Engineer: The target is an EthD domain-containing protein from Pleosporales: MSGAQILVLYPRKDGATFNKDYYLATHMPLVKKHWEKHGLSSYKVSELNADGPYTFVVVMQFESYEGFGAAGADPGTKEIMDDVANFSSEAPVLLHGGVIGSG

The starting design is an 87-residue minibinder: SARAEKWGALAVDLAFLMMEIFIAKSISLKGKEKIKKQLEDVEKELMEYAPEKYKPKFKKAVKDAMEALAKKHELYLKRKAAGEINQ

A model of the two together, with the target as the first chain:
Amino acid sequence: MSGAQILVLYPRKDGATFNKDYYLATHMPLVKKHWEKHGLSSYKVSELNADGPYTFVVVMQFESYEGFGAAGADPGTKEIMDDVANFSSEAPVLLHGGVIGSG
Amino acid sequence: SARAEKWGALAVDLAFLMMEIFIAKSISLKGKEKIKKQLEDVEKELMEYAPEKYKPKFKKAVKDAMEALAKKHELYLKRKAAGEINQ
Repeated sequence: MSGAQILVLYPRKDGATFNKDYYLATHMPLVKKHWEKHGLSSYKVSELNADGPYTFVVVMQFESYEGFGAAGADPGTKEIMDDVANFSSEAPVLLHGGVIGSG
Repeated sequence: SARAEKWGALAVDLAFLMMEIFIAKSISLKGKEKIKKQLEDVEKELMEYAPEKYKPKFKKAVKDAMEALAKKHELYLKRKAAGEINQ
């Protein structure tokens, strides 16, 4: 039940674009393809309300920080990173933290 | 374990640096120098703390990141010469 959470937040600003259909149909399956073997156990994508500083967020659950570290070393990670330009005009903000509780 | 947490956190730092490089439209000289230093520091610590079986993969990842960083700086110079940016 413990592990690591990774949050990827996409900024809201004038002229920014985000292709959510591509993200859901192509990008996230690509992420799962490469990172599932490293303990990526689930993800949830949200479209955030219009009055905040971000448009979309994905919350990814890894079974361990070791798994997330190994995911960073995976050869497919370059492919994941290269794919961001296909759906987002803006660099995301990346956050991570250890799970200290759940319900 | 404490050792696994250490190299896991370093691999996360590397992933963050790679993401910053790949997402940027271009990278200034100052940005290139800063990121290069960060990549060097992370690699040094990964070679100290990572299991032997992972070291070649981390070395390759850092090498790929350095190459991408150089390309983003070349793009910065191109955009500056074309008048698309001033800094």

How does it sit?

Analyst: The structures and binding effects here are model predictions, so experiments might show otherwise. The binder lies mainly on its first helix. Its A11 meets target G69, V12 meets F68 and H96, and F16 meets L94 and H96. Further along, binder M19 rests on target M81 and L94, F22 on K78 and M81, and I23 on V84, A91 and P92. From the third helix, F58 reaches target A73.

Engineer: What do S1H and F22Y do together?

Analyst: Binder S1, in a loop, has no lasting target contact, while F22 lies against target K78 and M81. Predicted binding is essentially unchanged, so the start remains the running best. H1 finds no steady partner, and Y22 keeps the same neighbours, suggesting its hydroxyl adds little.

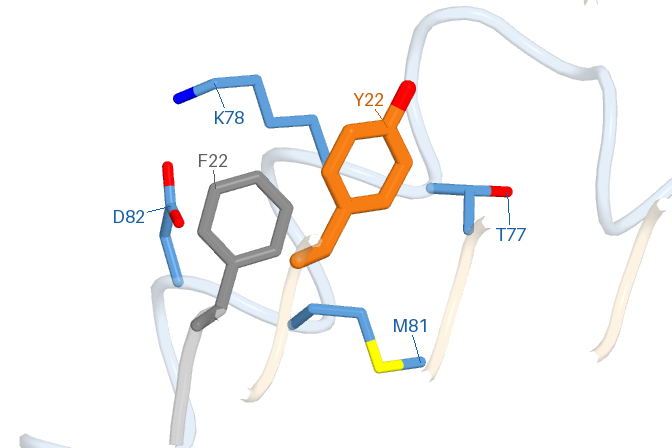
F22Y beside target T77, K78, M81 and D82, with the old side chain gray, the new one orange and target residues blue. Throughout, dashed lines are the polar contacts of just the one model drawn; the text follows the consensus of the predictions, so the two can differ.

Engineer: And A4G with F16Y, both in the first helix?

Analyst: A4 grazes target E66, and F16 covers the target's strand residues L94 and H96. The pair is predicted to leave binding much the same and is not kept. G4 skims target Y65 and E66, Y16 holds L94 but loses H96, and binder W7 picks up target A70. These shifts may offset one another.

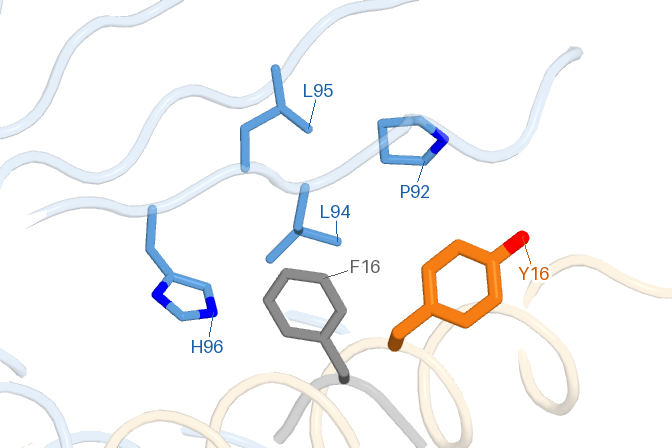
F16Y with target P92, L94, L95 and H96.

Engineer: How about A4E with M19F?

Analyst: A4 only brushes target E66, whereas M19 sits against M81 and L94. This variant is predicted to diminish binding and is dropped. It has no reliable modelled placement, so contacts cannot explain the result. A rigid ring might fit less well than flexible methionine, or glutamate might repel target E66.

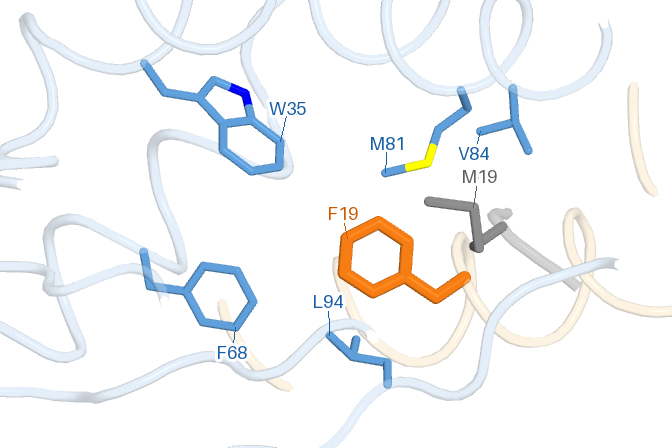
M19F among target W35, F68, M81, V84 and L94.

Engineer: What happens with A15L and I23V?

Analyst: Both are on the first helix, where A15 lightly touches target G72 and M81, and I23 meets V84, A91 and P92. Together they are predicted to boost binding, and both enter the running best. L15 presses on target W35 and M81, and V23 on V84, E90 and A91. Binder F58 gains target G72 and binder D64 gains K78, while A11 loses its hold on G69. Leucine plausibly fills hydrophobic space that alanine leaves open, though neither change can be credited alone.

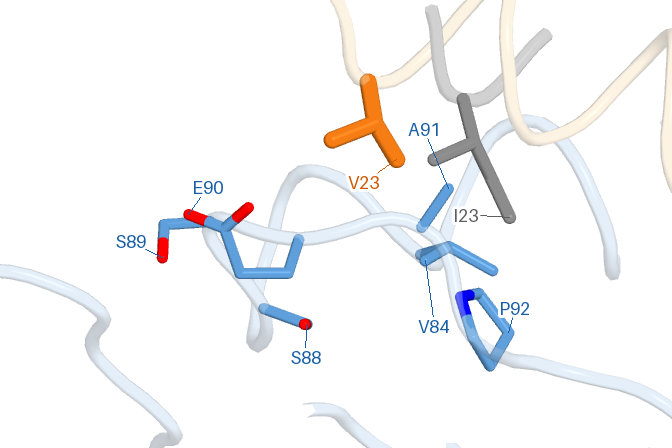
I23V near target V84 and the loop from S88 to P92.

Engineer: On that design, what about V23A with Y54R?

Analyst: V23 contacts target V84, E90 and A91, and Y54, on the third helix, covers A70 and A73. The changes are predicted to diminish binding sharply, so neither stays. No dependable bound arrangement emerges. Alanine may be too short to reach the target loop, or charged arginine may poorly replace a ring lying on alanines.

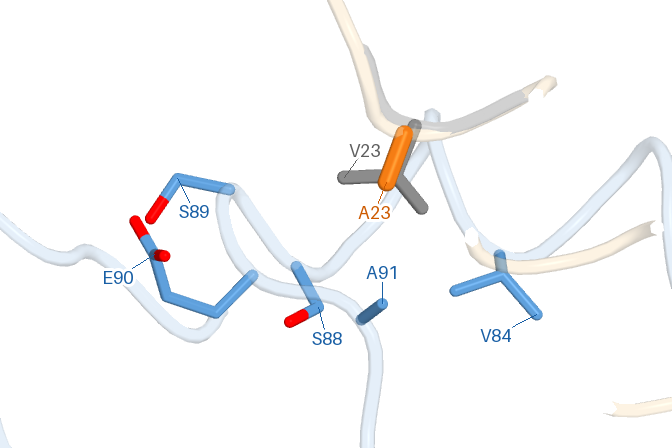
V23A laid onto the earlier design's pose, with target V84, S88, S89, E90 and A91.

Engineer: What does M19R do by itself?

Analyst: In the running best, M19 nestles among target M81, P92 and L94. Arginine is predicted to diminish binding greatly, and methionine stays. The variant cannot be placed with confidence, but the likely cost is burying a charge among nonpolar side chains.

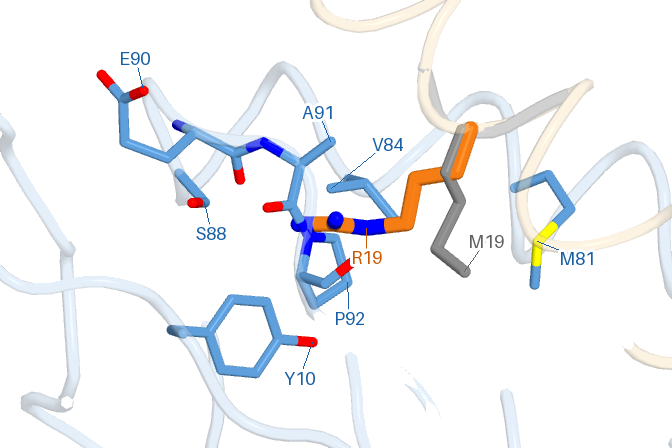
M19R overlaid on the earlier design's pose, near target Y10, M81, V84 and P92.

Engineer: And A9N?

Analyst: A9, on the first helix, just reaches target H96. Predicted binding holds level, and the change is not adopted. N9 lies more fully against H96, but that contact apparently contributes little.

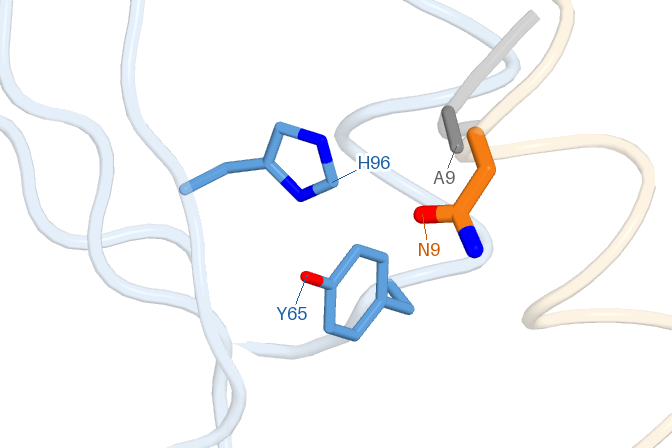
A9N with target Y65 and H96.

Engineer: How does F58D fare?

Analyst: The ring of F58 lies over target G72 and A73. Replacing it is predicted to diminish binding severely, so F58 remains. The binder's position becomes uncertain. Glycine and alanine offer a flat stretch of helix that a ring can cover, and short, charged aspartate probably loses that coverage while being costly to strip of water.

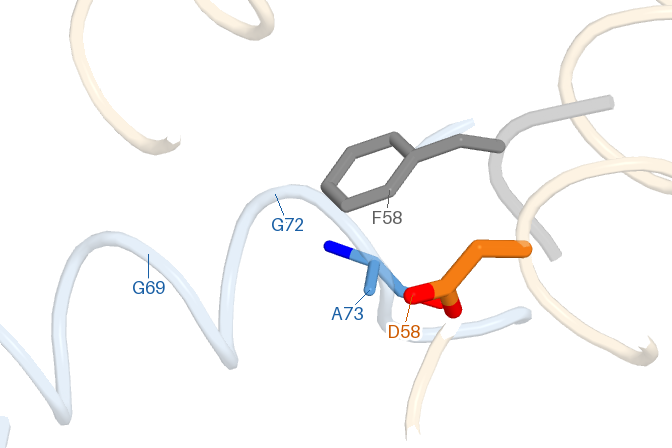
F58D superimposed on the earlier design's pose, with target G69, G72 and A73.

Engineer: What about F22A?

Analyst: F22 now leans on target M81 and D82. Alanine is predicted to boost binding substantially, and it joins L15 and V23 in the running best. A22 only grazes target M81, D82 and A85, while binder L15 gains target F68. Perhaps the ring props the helices apart, and removing it lets the binder settle.

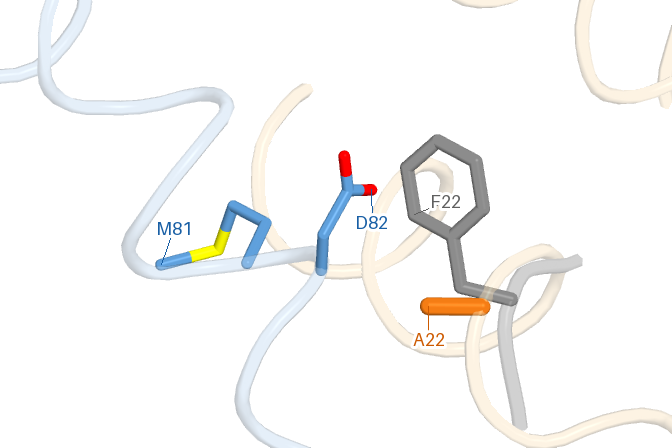
F22A beside target M81 and D82.

Engineer: What follows from K57A?

Analyst: K57, on the third helix, rests on target A73. The predicted effect is negligible, and lysine stays. A57 still touches A73, binder F16 gains target L94, and binder W7 loses A70. Lysine's length and charge seem unnecessary for this contact.

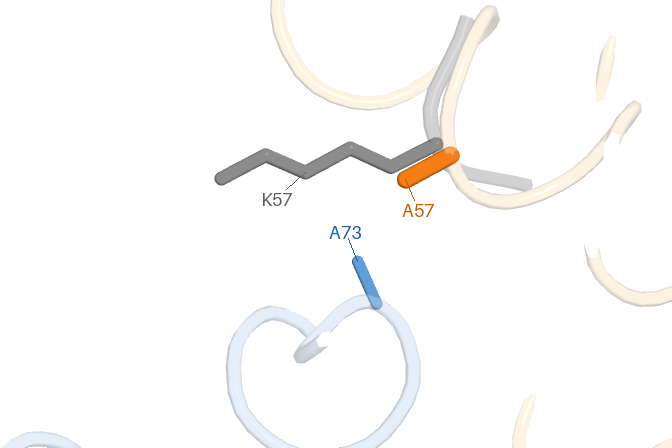
K57A next to target A73.

Engineer: And A11V?

Analyst: A11 has only glancing contact with target G69 and G72. This change is predicted to boost binding and is carried into the running best. V11 reaches target F68, and binder L15 adds target L94. The branched side chain likely extends the hydrophobic cluster around the F68 ring.

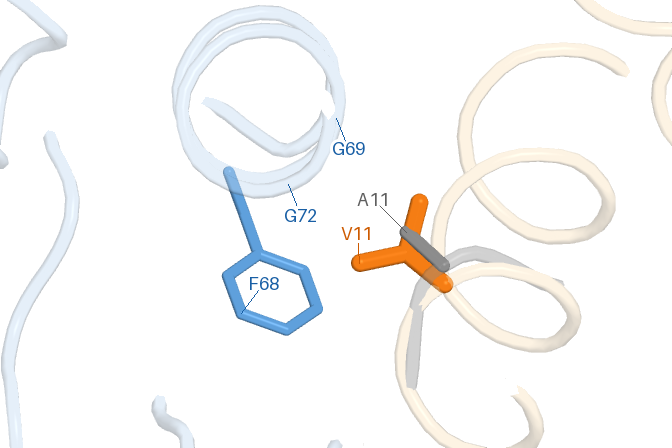
A11V with target F68, G69 and G72.

Engineer: How does K57L compare with that running best?

Analyst: K57 still sits on target A73. Binding is predicted to stay about the same, so leucine is not taken up. It meets the same alanine, and its extra hydrophobicity appears to find nothing more to cover.

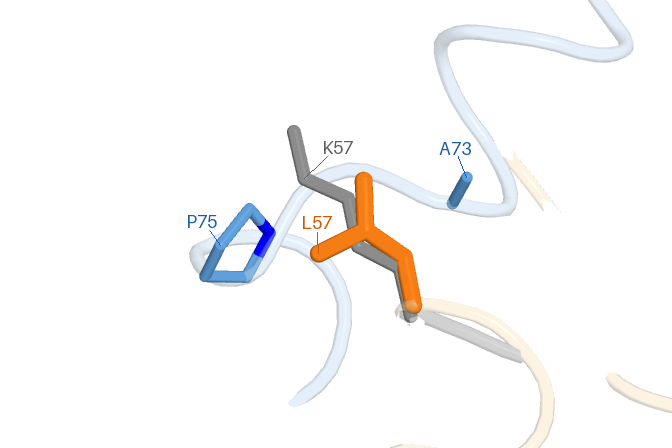
K57L near target A73 and P75.

Engineer: What about G8N together with F58Y?

Analyst: G8, on the first helix, skims target Y65 and F68, while F58 covers G72 and A73. The pair makes no appreciable difference to predicted binding and is set aside. N8 contacts target Y65 and F68 and hydrogen-bonds to the Y65 backbone. Y58 bonds to the target G69 backbone and keeps A73. Binder A4 gains target Y65, while W7 loses A70. The new hydrogen bonds may merely repay those given up with water.

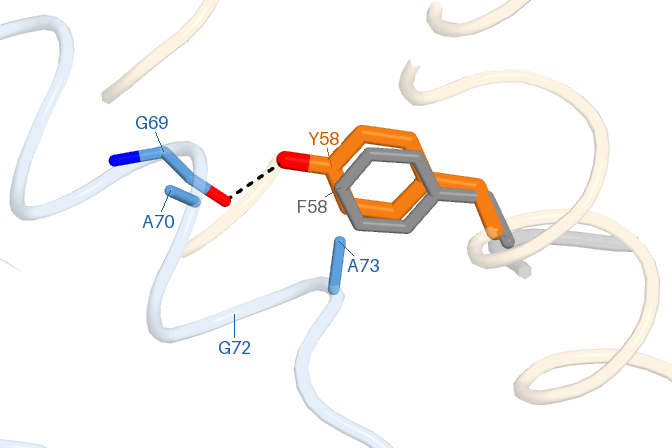
F58Y with target G69, A70, G72 and A73.

Engineer: And G8I with A22L?

Analyst: G8 brushes target Y65 and F68, and A22 by now rests against D82. This combination is predicted to diminish binding, leaving the running best as it is. I8 presses on target Y65 and F68, and L22 on M81 and D82. However, binder W7 loses target A70, L15 loses W35, and M18 loses K78. Added bulk may lift the helix off its other partners, which would fit the F22A result, though either change could be responsible.

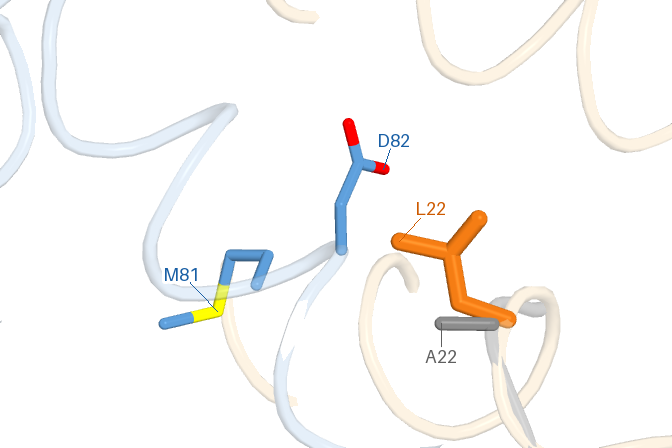
A22L beside target M81 and D82.

Engineer: What does A9E do?

Analyst: A9 makes faint contact with target H96. Glutamate is predicted to neither boost nor diminish binding noticeably, so alanine remains. E9 touches H96 just as lightly. Taken with A9N, this suggests a tolerant position at the rim.

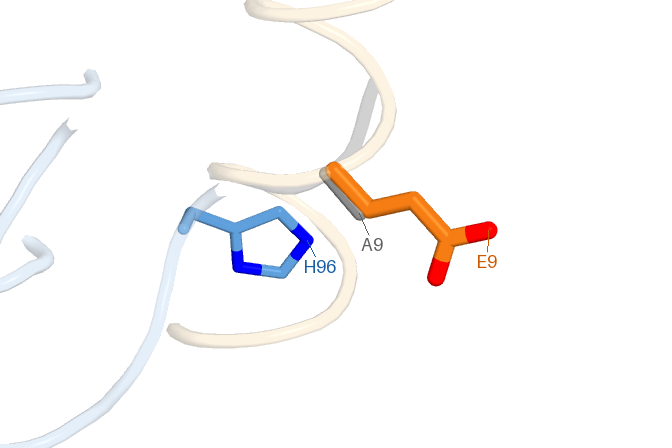
A9E next to target H96.

Engineer: How about E20V with K57R?

Analyst: E20, on the first helix, grazes target A91, and K57 meets A73. Predicted binding is about even, and neither change is kept. V20 settles against target A91, while R57 contacts A73 and P75 and hydrogen-bonds to the A73 backbone. Binder F16 gains target L94 as L15 loses it, so the contacts may be redistributed without a better overall fit.

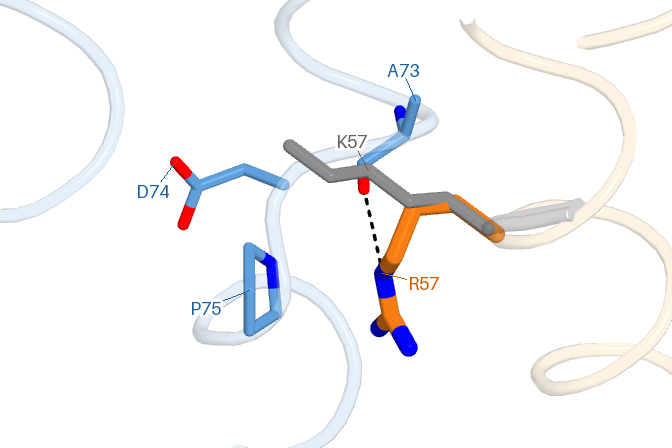
K57R with target A73, D74 and P75.

Engineer: And K57N?

Analyst: The lysine's partner is again target A73. The variant is predicted to bind about as well as the running best, which stands. N57 keeps that contact and hydrogen-bonds to the A73 backbone. With alanine, leucine and arginine also tolerated, the site is probably exposed enough that side-chain chemistry matters little.

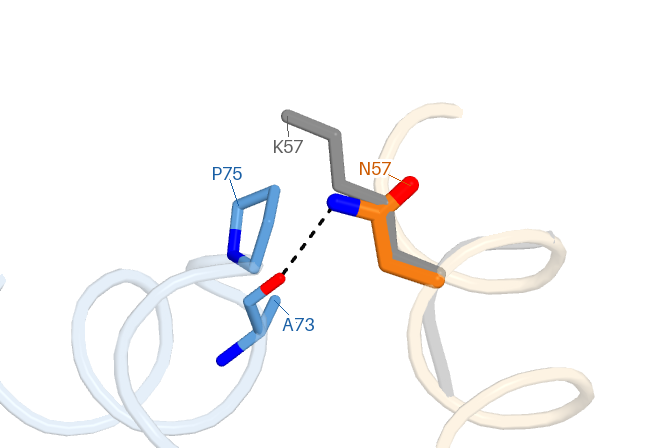
K57N near target A73 and P75.

Engineer: Which design ranks highest overall?

Analyst: The one carrying A11V, A15L, F22A and I23V, which together are predicted to boost binding greatly over the start, with a confidently modelled interface. Its sequence is: SARAEKWGALVVDLLFLMMEIAVAKSISLKGKEKIKKQLEDVEKELMEYAPEKYKPKFKKAVKDAMEALAKKHELYLKRKAAGEINQ

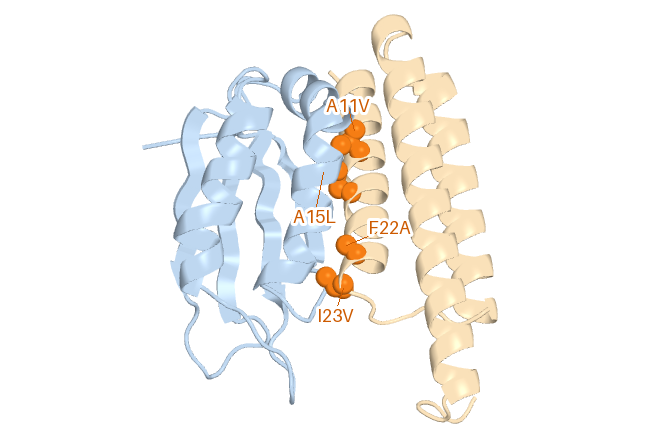
The whole final complex, with the target pale blue, the binder pale orange and side chains that differ from the start as orange spheres.

Engineer: So what does this target want from a binder?

Analyst: The predictions favor a helix with an aliphatic face. Binder V11, V12, L15 and M19 cover the target's hydrophobic patch of W35, F68, M81 and L94. V23 extends that face to target V84, E90 and A91, although its contribution cannot be separated from that of L15. Binder W7 and M18 flank it, against target A70 and K78 respectively. Position 22 is favored small, with alanine well ahead of phenylalanine.

On the third helix, the predictions favor an aromatic ring at 58 over target G72 and A73, and possibly another at 54, where the evidence comes from a paired change. Binder positions 9 and 57 accept varied side chains, and added hydrogen bonds to the target backbone bring no clear predicted gain. The things to avoid are arginine at 19, aspartate at 58 and bulk at 22. The pairs A4E with M19F, V23A with Y54R, and G8I with A22L are also disfavored.